Side-chain chemistry of a nanobody against an AP2 domain-containing protein

How can a binder grip a surface where greasy side chains lie among polar ones? The site on this AP2 domain-containing protein from Hylemonella gracilis combines a strand bearing phenylalanine, proline and valine, an adjoining loop, and a helix that mixes leucine and valine with glutamine and glutamate. Covering nonpolar surface pays, but polar groups that lose their water need new partners. All structures and binding effects described here are computed, and none is measured.

Target sequence: MNIHLENAFPVGKYLVSPLTRQTESGRYTAHVSIRSGRGQATHDRVLGFFPEFGTRESALQYAAVEGQRWLSQRHCNA

Starting nanobody sequence: QVQLQESGGGLVQPGGSLRLSCAASGTTVGNLILGWYRQAPGKERELVASIAFDDYTYYAESVEGRFTISRDNVKNTLYLQMNSLKPEDTAMYYCRDFIRGSWGQGTQVTVSS

Modelled complex:
């Protein structure tokens, strides 16, 4: 089984990339890379989440939703 | 598995309009982060428009103001309304599920006099 670095999708000026890796027990971790460009620099942040998932798709879905939610909270207030 | 099927492409004159459809099966479009890509001959696929959580939309600069992405959860269908079409919009158009990485087969849009 290949671990896929999934395609990024834009949220405003940010690029949100959900990520997953299969653990030794066969479960899937959830992480999200959030990348922004500002002037001449790019800033990358990776968020990791505690839940693990039974499928690659559920981990990626969780990461995508939580990544976008994280960005929304920063716009409205932390 | 999620399956995606595009339709609605065709030959159209500059200034014309088309509406592309992407029918999804295997899940609901409301649970998907979806996008439209296009690929002109000899070029890489490029993201044209996307719709994400809470119907958050994105458009490439080249199509902003002319194209509108939307989805209909009842019909389980993603749409791309394309207005004011230009010859540079000529390409194969694909819908994609960002989470599962699924692609449709594509639908050709040709803008020519």
């Amino acid at each position: 089984m290949n671990i896929h670095l999934e395609n990024a999708f834009p949220v405003g000026k940010y690029l949100v990339s959900p990520l997953t890796r299969q653990t030794e027990s066969g479960r899937y971790t959830a992480h999200v890379s959030i990348r922004s460009g500002r002037g001449q620099a790019t800033h990358d942040r990776v968020l990791g989440f505690f839940p693990e998932f039974g499928t690659r798709e559920s981990a990626l879905q969780y990461a995508a939703v939580e990544g976008q939610r994280w960005l929304s909270q920063r716009h409205c207030n932390a | 598995q999620v399956q995606l099927q595009e339709s609605g492409g065709g030959l159209v004159q500059p200034g014309g309009s088309l509406r592309l459809s992407c029918a999804a099966s295997g899940t609901t479009v409301g649970n998907l982060i979806l996008g439209w890509y296009r690929q002109a001959p000899g070029k890489e696929r490029e993201l044209v428009a996307s719709i994400a959580f809470d119907d958050y939309t994105y458009y490439a600069e080249s199509v902003e103001g002319r194209f509108t992405i939307s989805r209909d959860n009842v019909k389980n269908t993603l749409y791309l309304q394309m207005n004011s079409l230009k010859p540079e919009d000529t390409a194969m158009y694909y819908c994609r599920d960002f989470i599962r990485g699924s692609w449709g087969q594509g639908t050709q849009v040709t803008v020519s006099s």

Numbering runs sequentially along each chain and follows no antibody scheme. Replacements are always in the nanobody, whose binding loops are CDR1, CDR2 and CDR3. Each mutant is made from, and compared with, the best design so far, initially the starting nanobody.

1. Problem: Ser50 in CDR2 grazes the target's Pro10. What is the effect of asparagine in place of Ser50?

Solution: Predicted binding is weaker, and the replacement is dropped. The mutant has no reliable docked arrangement. There may be little room beside the target's proline ring for anything larger than serine.

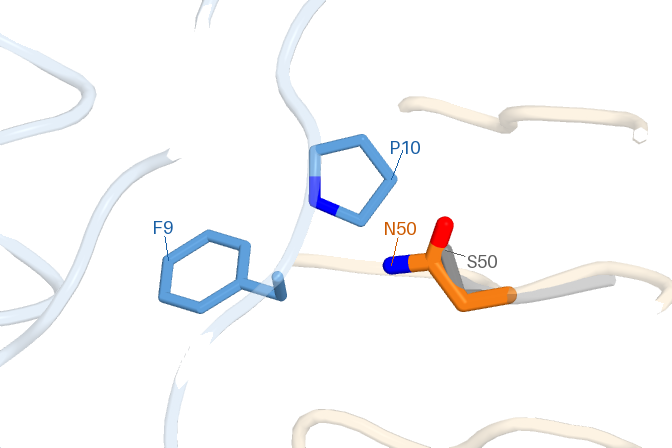
Asparagine in place of Ser50 near the target's Phe9 and Pro10, with the old side chain gray, the new one orange and target residues blue. These views use one predicted model apiece and draw its polar contacts as dashes; some don't hold up in repeat predictions, and the text doesn't count them.

2. Problem: Phe53 in CDR2 rests against Val65 and Gln68 of the target helix, and its backbone hydrogen-bonds to Gln68. What happens with isoleucine in place of Phe53?

Solution: Predicted affinity falls sharply, so phenylalanine stays. No convincing complex emerges. Isoleucine is also hydrophobic, which suggests that the helix needs the reach and flat face of the ring.

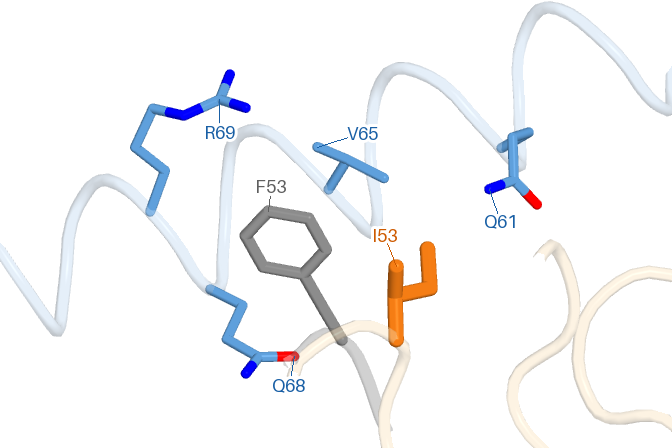
Isoleucine in place of Phe53, overlaid on the earlier pose, with the target's Gln61, Val65, Gln68 and Arg69.

3. Problem: Ile33 in CDR1 lies against Phe9 on the target strand. How does proline in place of Ile33 fare?

Solution: The mutant is a better predicted binder and becomes the best design so far. Proline meets the same target residue, so the contacts alone do not explain the gain. Its ring may stiffen CDR1 while still offering a nonpolar surface to the target's Phe9.

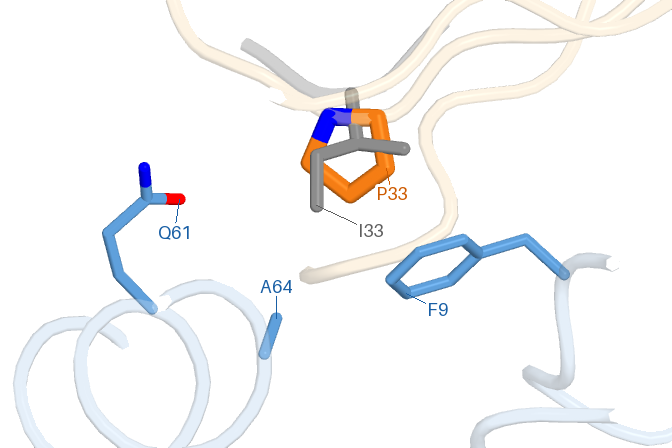
Proline in place of Ile33, with the target's Phe9, Gln61 and Ala64.

4. Problem: Gly101 in CDR3 makes slight contact with Asn7 in the target loop. What follows from lysine in place of Gly101?

Solution: The replacement is predicted to be strongly deleterious and is discarded. The nanobody cannot be placed with confidence. A long, charged side chain may crowd the target loop, or CDR3 may need a backbone shape that glycine adopts most easily.

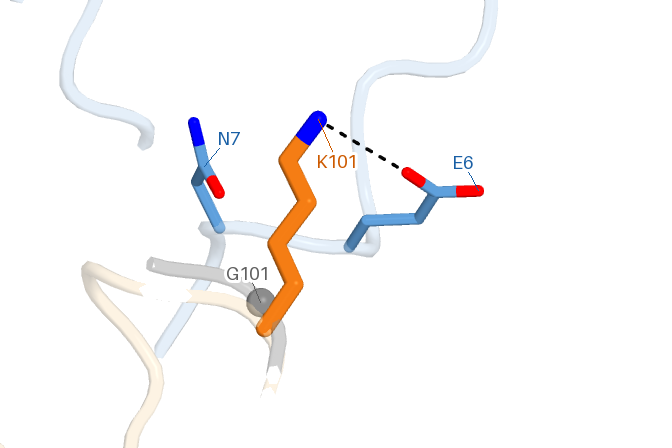
Lysine in place of Gly101 beside the target's Glu6 and Asn7.

5. Problem: Arg96 in CDR3 hydrogen-bonds to the backbone of the target's Leu5 and Glu6, and both bonds to and presses against its Asn7. What does histidine in place of Arg96 do?

Solution: Predicted affinity rises, and His96 is carried forward. Histidine keeps the backbone bond to the target's Glu6 and lies against that residue, as the nanobody's Trp103 now does too. A compact ring may suit this loop better than a long, flexible cation, despite the lost hydrogen bonds.

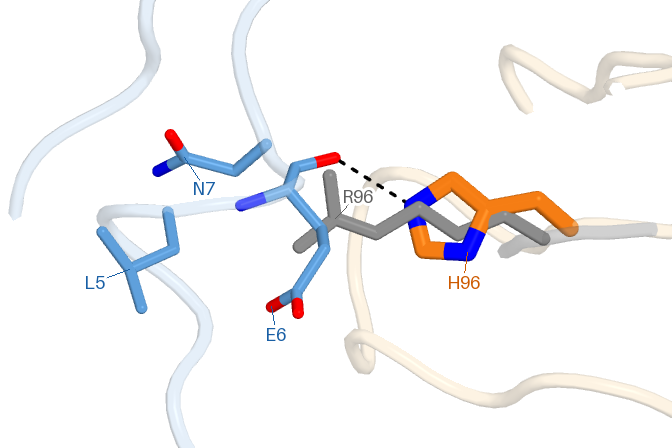
Histidine in place of Arg96, with the target's Leu5, Glu6 and Asn7.

6. Problem: Leu32 in CDR1 contacts the target's Gln61, and Ile99 in CDR3 contacts its Leu60 and Gln61. What results from valine in place of Leu32 together with leucine in place of Ile99?

Solution: This is a poorer predicted binder, and neither replacement is kept. Val32 only brushes the target's Gln61, while Leu99 retains the helix contacts and adds the target's Pro18. The nanobody's Asn31 gains a backbone bond to Gln61, and its Phe53 trades the target's Arg69 for Ala64. These mixed changes do not clearly explain the loss.

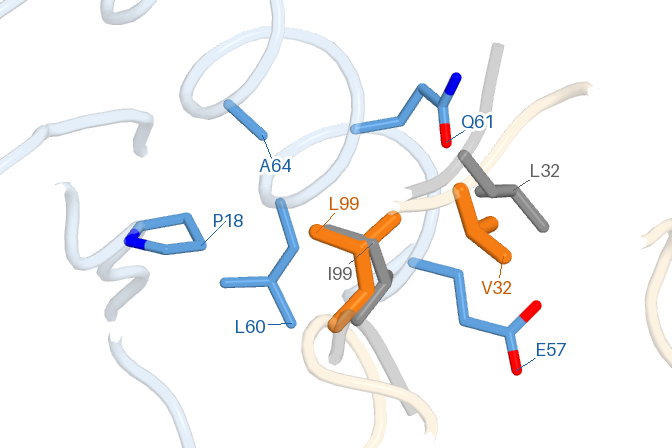
Leucine in place of Ile99 and valine in place of Leu32, with the target's Pro18, Glu57, Leu60, Gln61 and Ala64.

7. Problem: Phe53 covers the target's Val65, Gln68 and Arg69, and Arg100 in CDR3 leans on its Glu57. What happens with glutamine in place of Phe53 and alanine in place of Arg100?

Solution: Predicted binding is much weaker, and the pair is dropped. The position of the nanobody becomes uncertain. Losing the aromatic ring is a plausible cause, given mutant 2, although the alanine's contribution cannot be separated.

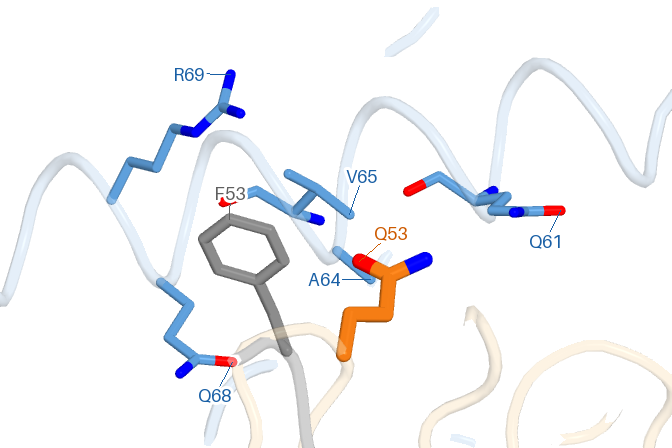
Glutamine in place of Phe53, overlaid on the earlier pose, with the target's Gln61, Ala64, Val65, Gln68 and Arg69.

8. Problem: Pro33 meets the target's Phe9, while Tyr56 in CDR2 touches its Val11 and hydrogen-bonds to its Gly12 backbone. How does a mutant with isoleucine in place of Pro33 and glycine in place of Tyr56 compare?

Solution: Predicted affinity is far lower, so Pro33 and Tyr56 remain. No dependable binding geometry is found. Undoing the favorable proline probably costs something, and glycine may loosen CDR2 as well as removing a side chain.

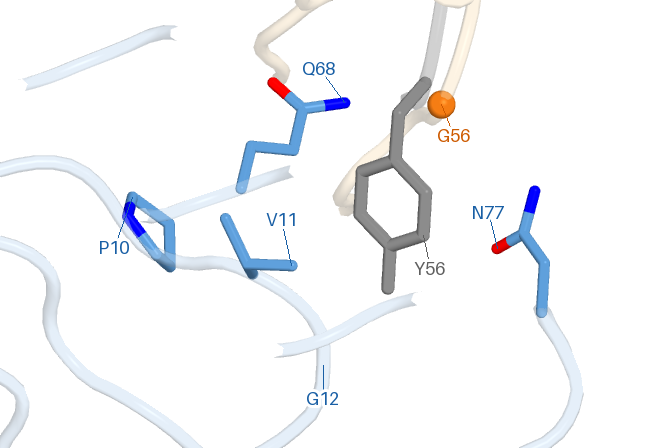
Glycine in place of Tyr56, with the target's Pro10, Val11, Gly12 and Gln68.

9. Problem: Phe53 sits on the target helix, and Phe98 in CDR3 lies across the target's Asn7, Ala8 and Phe9. What is the effect of leucine in place of Phe53 with arginine in place of Phe98?

Solution: The combination is predicted to be highly deleterious and is set aside. The modelled complex is unreliable. Either replacement could be responsible, since leucine lacks the flat ring and arginine brings charge to a largely nonpolar patch.

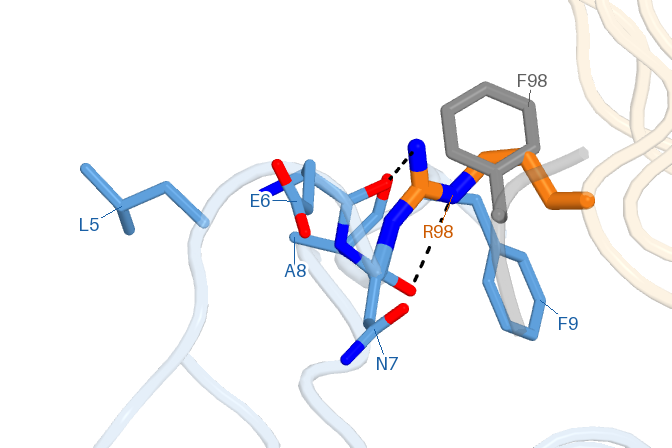
Arginine in place of Phe98, with the target's Glu6, Asn7, Ala8 and Phe9.

10. Problem: Phe98 covers the target's Asn7, Ala8 and Phe9, and neighboring Ile99 meets its Leu60 and Gln61. What follows from asparagine in place of Phe98 and aspartate in place of Ile99?

Solution: The mutant is a much poorer predicted binder and is not retained. It has no well-defined docking position. Together the replacements probably strip nonpolar cover from the target's Phe9 and Leu60, and aspartate may also be repelled by its Glu57.

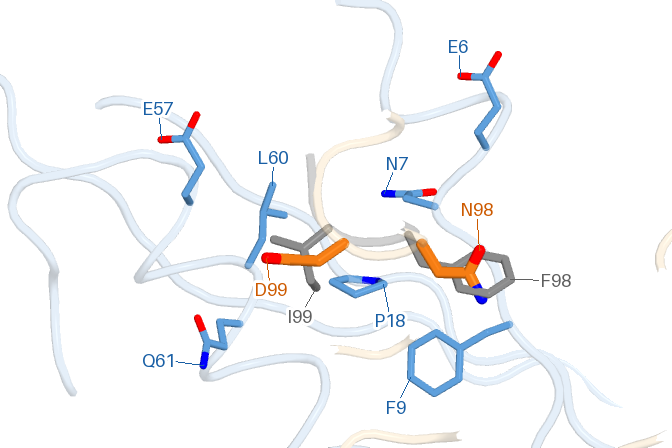
Asparagine in place of Phe98 and aspartate in place of Ile99, overlaid on the earlier pose, with the target's Asn7, Phe9, Glu57, Leu60 and Gln61.

11. Problem: Tyr56 touches the target's Val11 and bonds to its Gly12 backbone. What does tryptophan in place of Tyr56 do?

Solution: Predicted affinity falls, and tyrosine stays. Tryptophan loses the hydrogen bond and merely skims the target's Val11 and Gln68. The nanobody's Phe98 and Ile99 gain backbone bonds to the target's Asn7, but its Phe53 and Trp103 lose contact with Arg69 and Glu6, respectively. The larger ring seems to add bulk without useful packing.

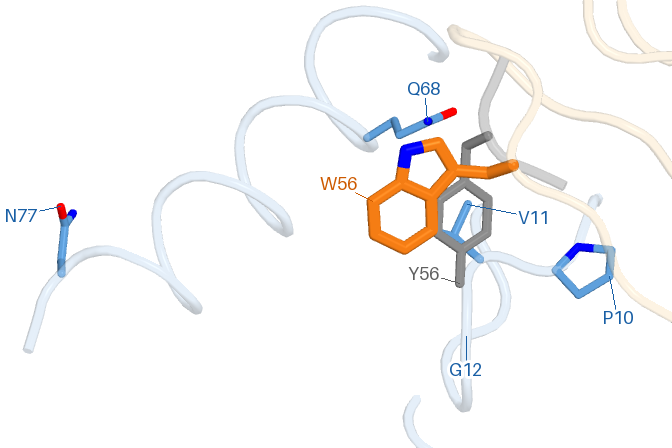
Tryptophan in place of Tyr56, with the target's Pro10, Val11, Gly12 and Gln68.

12. Problem: Tyr56 lies by the target's Val11 and Gly12, and Ile99 by its Leu60 and Gln61. What results from leucine in place of Tyr56 and tryptophan in place of Ile99?

Solution: Predicted binding is far weaker, and both are discarded. Leu56 turns to the target's Gln68. Trp99 spreads over the target's Asn7, Pro18, Leu60, Gln61 and Ala64, hydrogen-bonding to Glu57 and, through its backbone, to Asn7. However, the whole nanobody shifts, and its Leu32 and Tyr58 leave the target's Gln61 and Pro10. The bulky indole may lever the interface out of register, though it is not tested alone.

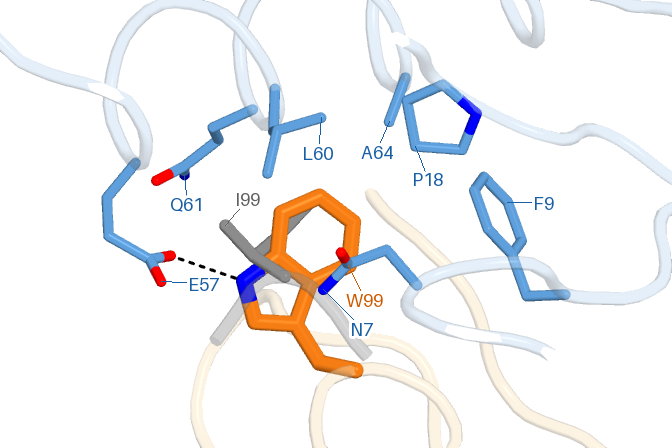
Tryptophan in place of Ile99, with the target's Asn7, Phe9, Pro18, Glu57, Leu60, Gln61 and Ala64.

13. Problem: Ser50 sits lightly against the target's Pro10. How does arginine in place of Ser50 fare?

Solution: Predicted affinity drops steeply, so serine remains. The mutant finds no credible seat on the target. As with asparagine, crowding is a likely reason, and here a charge may be buried as well.

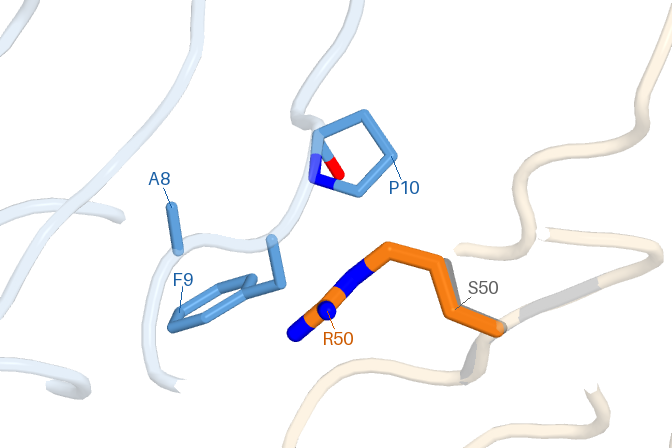
Arginine in place of Ser50, overlaid on the earlier pose, with the target's Ala8, Phe9 and Pro10.

14. Problem: Leu32 contacts the target's Gln61, and Tyr58 in CDR2 rests on its Pro10. What happens with proline in place of Leu32 and histidine in place of Tyr58?

Solution: Predicted binding is stronger, making this the best design so far. His58 keeps a ring against the target's Pro10, while Pro32 has only faint contact with Gln61. The nanobody's Phe53 leaves the target's Arg69 for Gln61 and Ala64, its Phe98 gains a backbone bond to Asn7, and its Trp103 leaves Glu6. Adjacent prolines may help preorganize CDR1, but neither replacement can be credited alone.

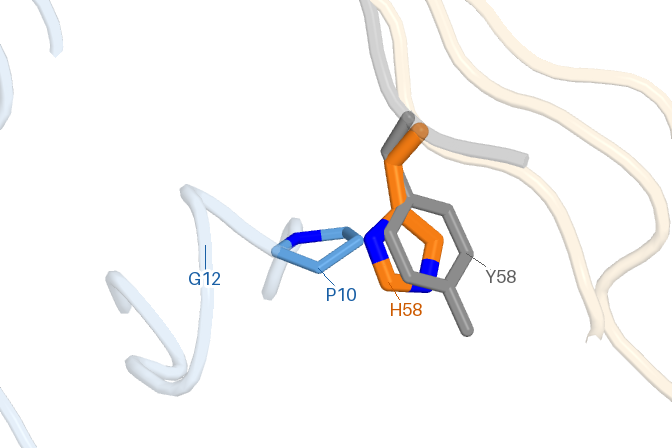
Histidine in place of Tyr58, with the target's Pro10 and Gly12.

15. Problem: Val29 in CDR1 grazes the target's Glu57 and Gln61, while Phe98 covers its Asn7, Ala8 and Phe9 and makes a backbone bond to Asn7. What is the effect of phenylalanine in place of Val29 and isoleucine in place of Phe98?

Solution: The pair is predicted to be deleterious and is dropped. Phe29 makes no lasting target contact, and Ile98 keeps the packing partners but loses the hydrogen bond. The nanobody's Arg100 forms a salt bridge with the target's Glu57 as its Ile99 leaves that residue. The ion pair apparently cannot offset the poorer fit.

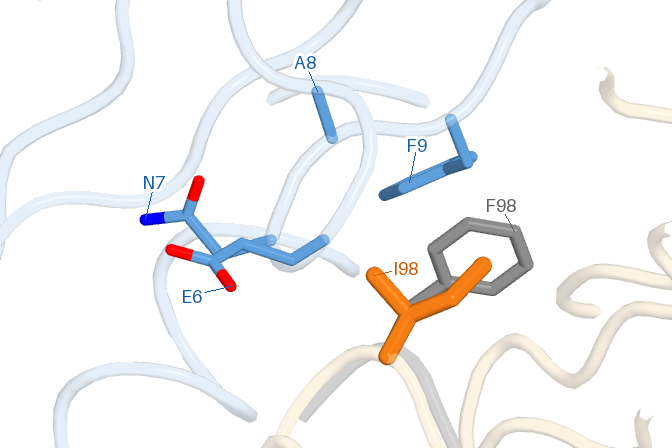
Isoleucine in place of Phe98, with the target's Glu6, Asn7, Ala8 and Phe9.

16. Problem: Tyr56 contacts the target's Val11 and bonds to its Gly12 backbone, and Arg100 leans on its Glu57. What follows from valine in place of Tyr56 and serine in place of Arg100?

Solution: Predicted affinity is higher, and both replacements are kept. Val56 only brushes the target's Val11 and Gln68, and Ser100 is similarly loose against its Glu57. Meanwhile the nanobody's Val29 settles on the target's Glu57, and its Gly30 backbone bonds to Gln61. Trimming these side chains may let CDR1 sit closer to the helix, though their separate effects are unknown.

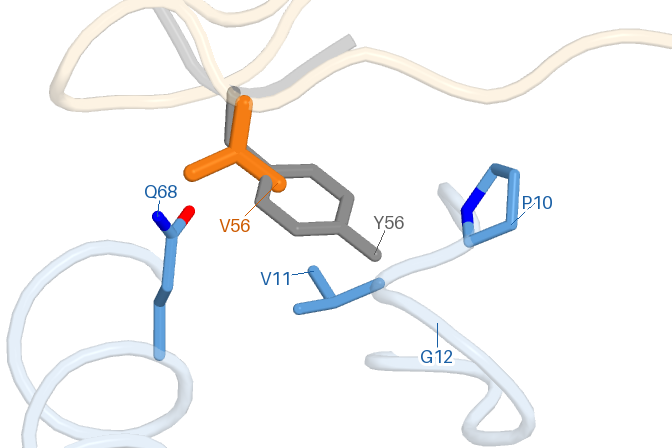
Valine in place of Tyr56, with the target's Pro10, Val11, Gly12 and Gln68.

Mutant 16 is the best design overall. It carries Pro32, Pro33, Val56, His58, His96 and Ser100, has a confidently modelled interface, and is a far better predicted binder than the starting nanobody.

Final nanobody sequence: QVQLQESGGGLVQPGGSLRLSCAASGTTVGNPPLGWYRQAPGKERELVASIAFDDVTHYAESVEGRFTISRDNVKNTLYLQMNSLKPEDTAMYYCHDFISGSWGQGTQVTVSS

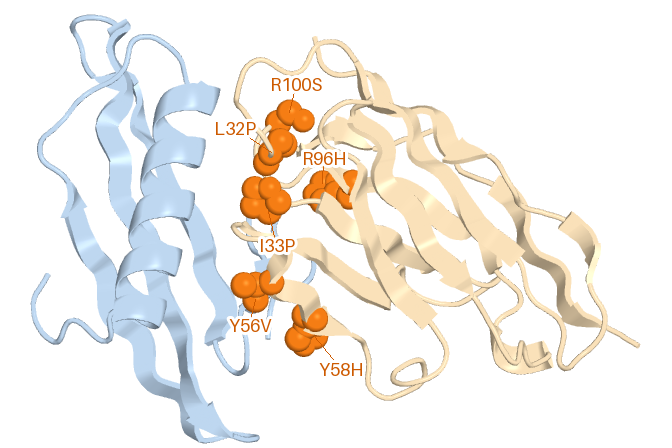
The whole final complex, with the target pale blue, the nanobody pale orange and side chains that differ from the start as orange spheres.

The predictions favor compact nonpolar cover for the target strand. The nanobody's Pro33, Ala52 and Phe98 surround the target's Phe9, while framework Leu47 and the ring of His58 meet its Pro10. On the target helix, they favor an aromatic ring at nanobody position 53, spanning Gln61 to Gln68, and a medium-sized hydrophobic residue such as Ile99 against Leu60. The nanobody's Val29 adds packing on Glu57 and Gln61.

The favored hydrogen bonds involve backbone atoms. The nanobody's His96 bonds to the target's Glu6 backbone, and its own backbone reaches the target's Asn7 from Phe98 and Ile99, Gln61 from Gly30, and Gln68 from Phe53. Neither tyrosine at position 56 nor arginine at 100 appears essential, since valine and serine serve well together.

The predictions argue against enlarging the nanobody's Ser50, putting lysine at 101 or tryptophan at 56, and giving up the ring at 53. With less certainty, because the evidence comes from paired replacements, they also disfavor glycine at 56, polar or charged side chains at 98 and 99, and tryptophan at 99.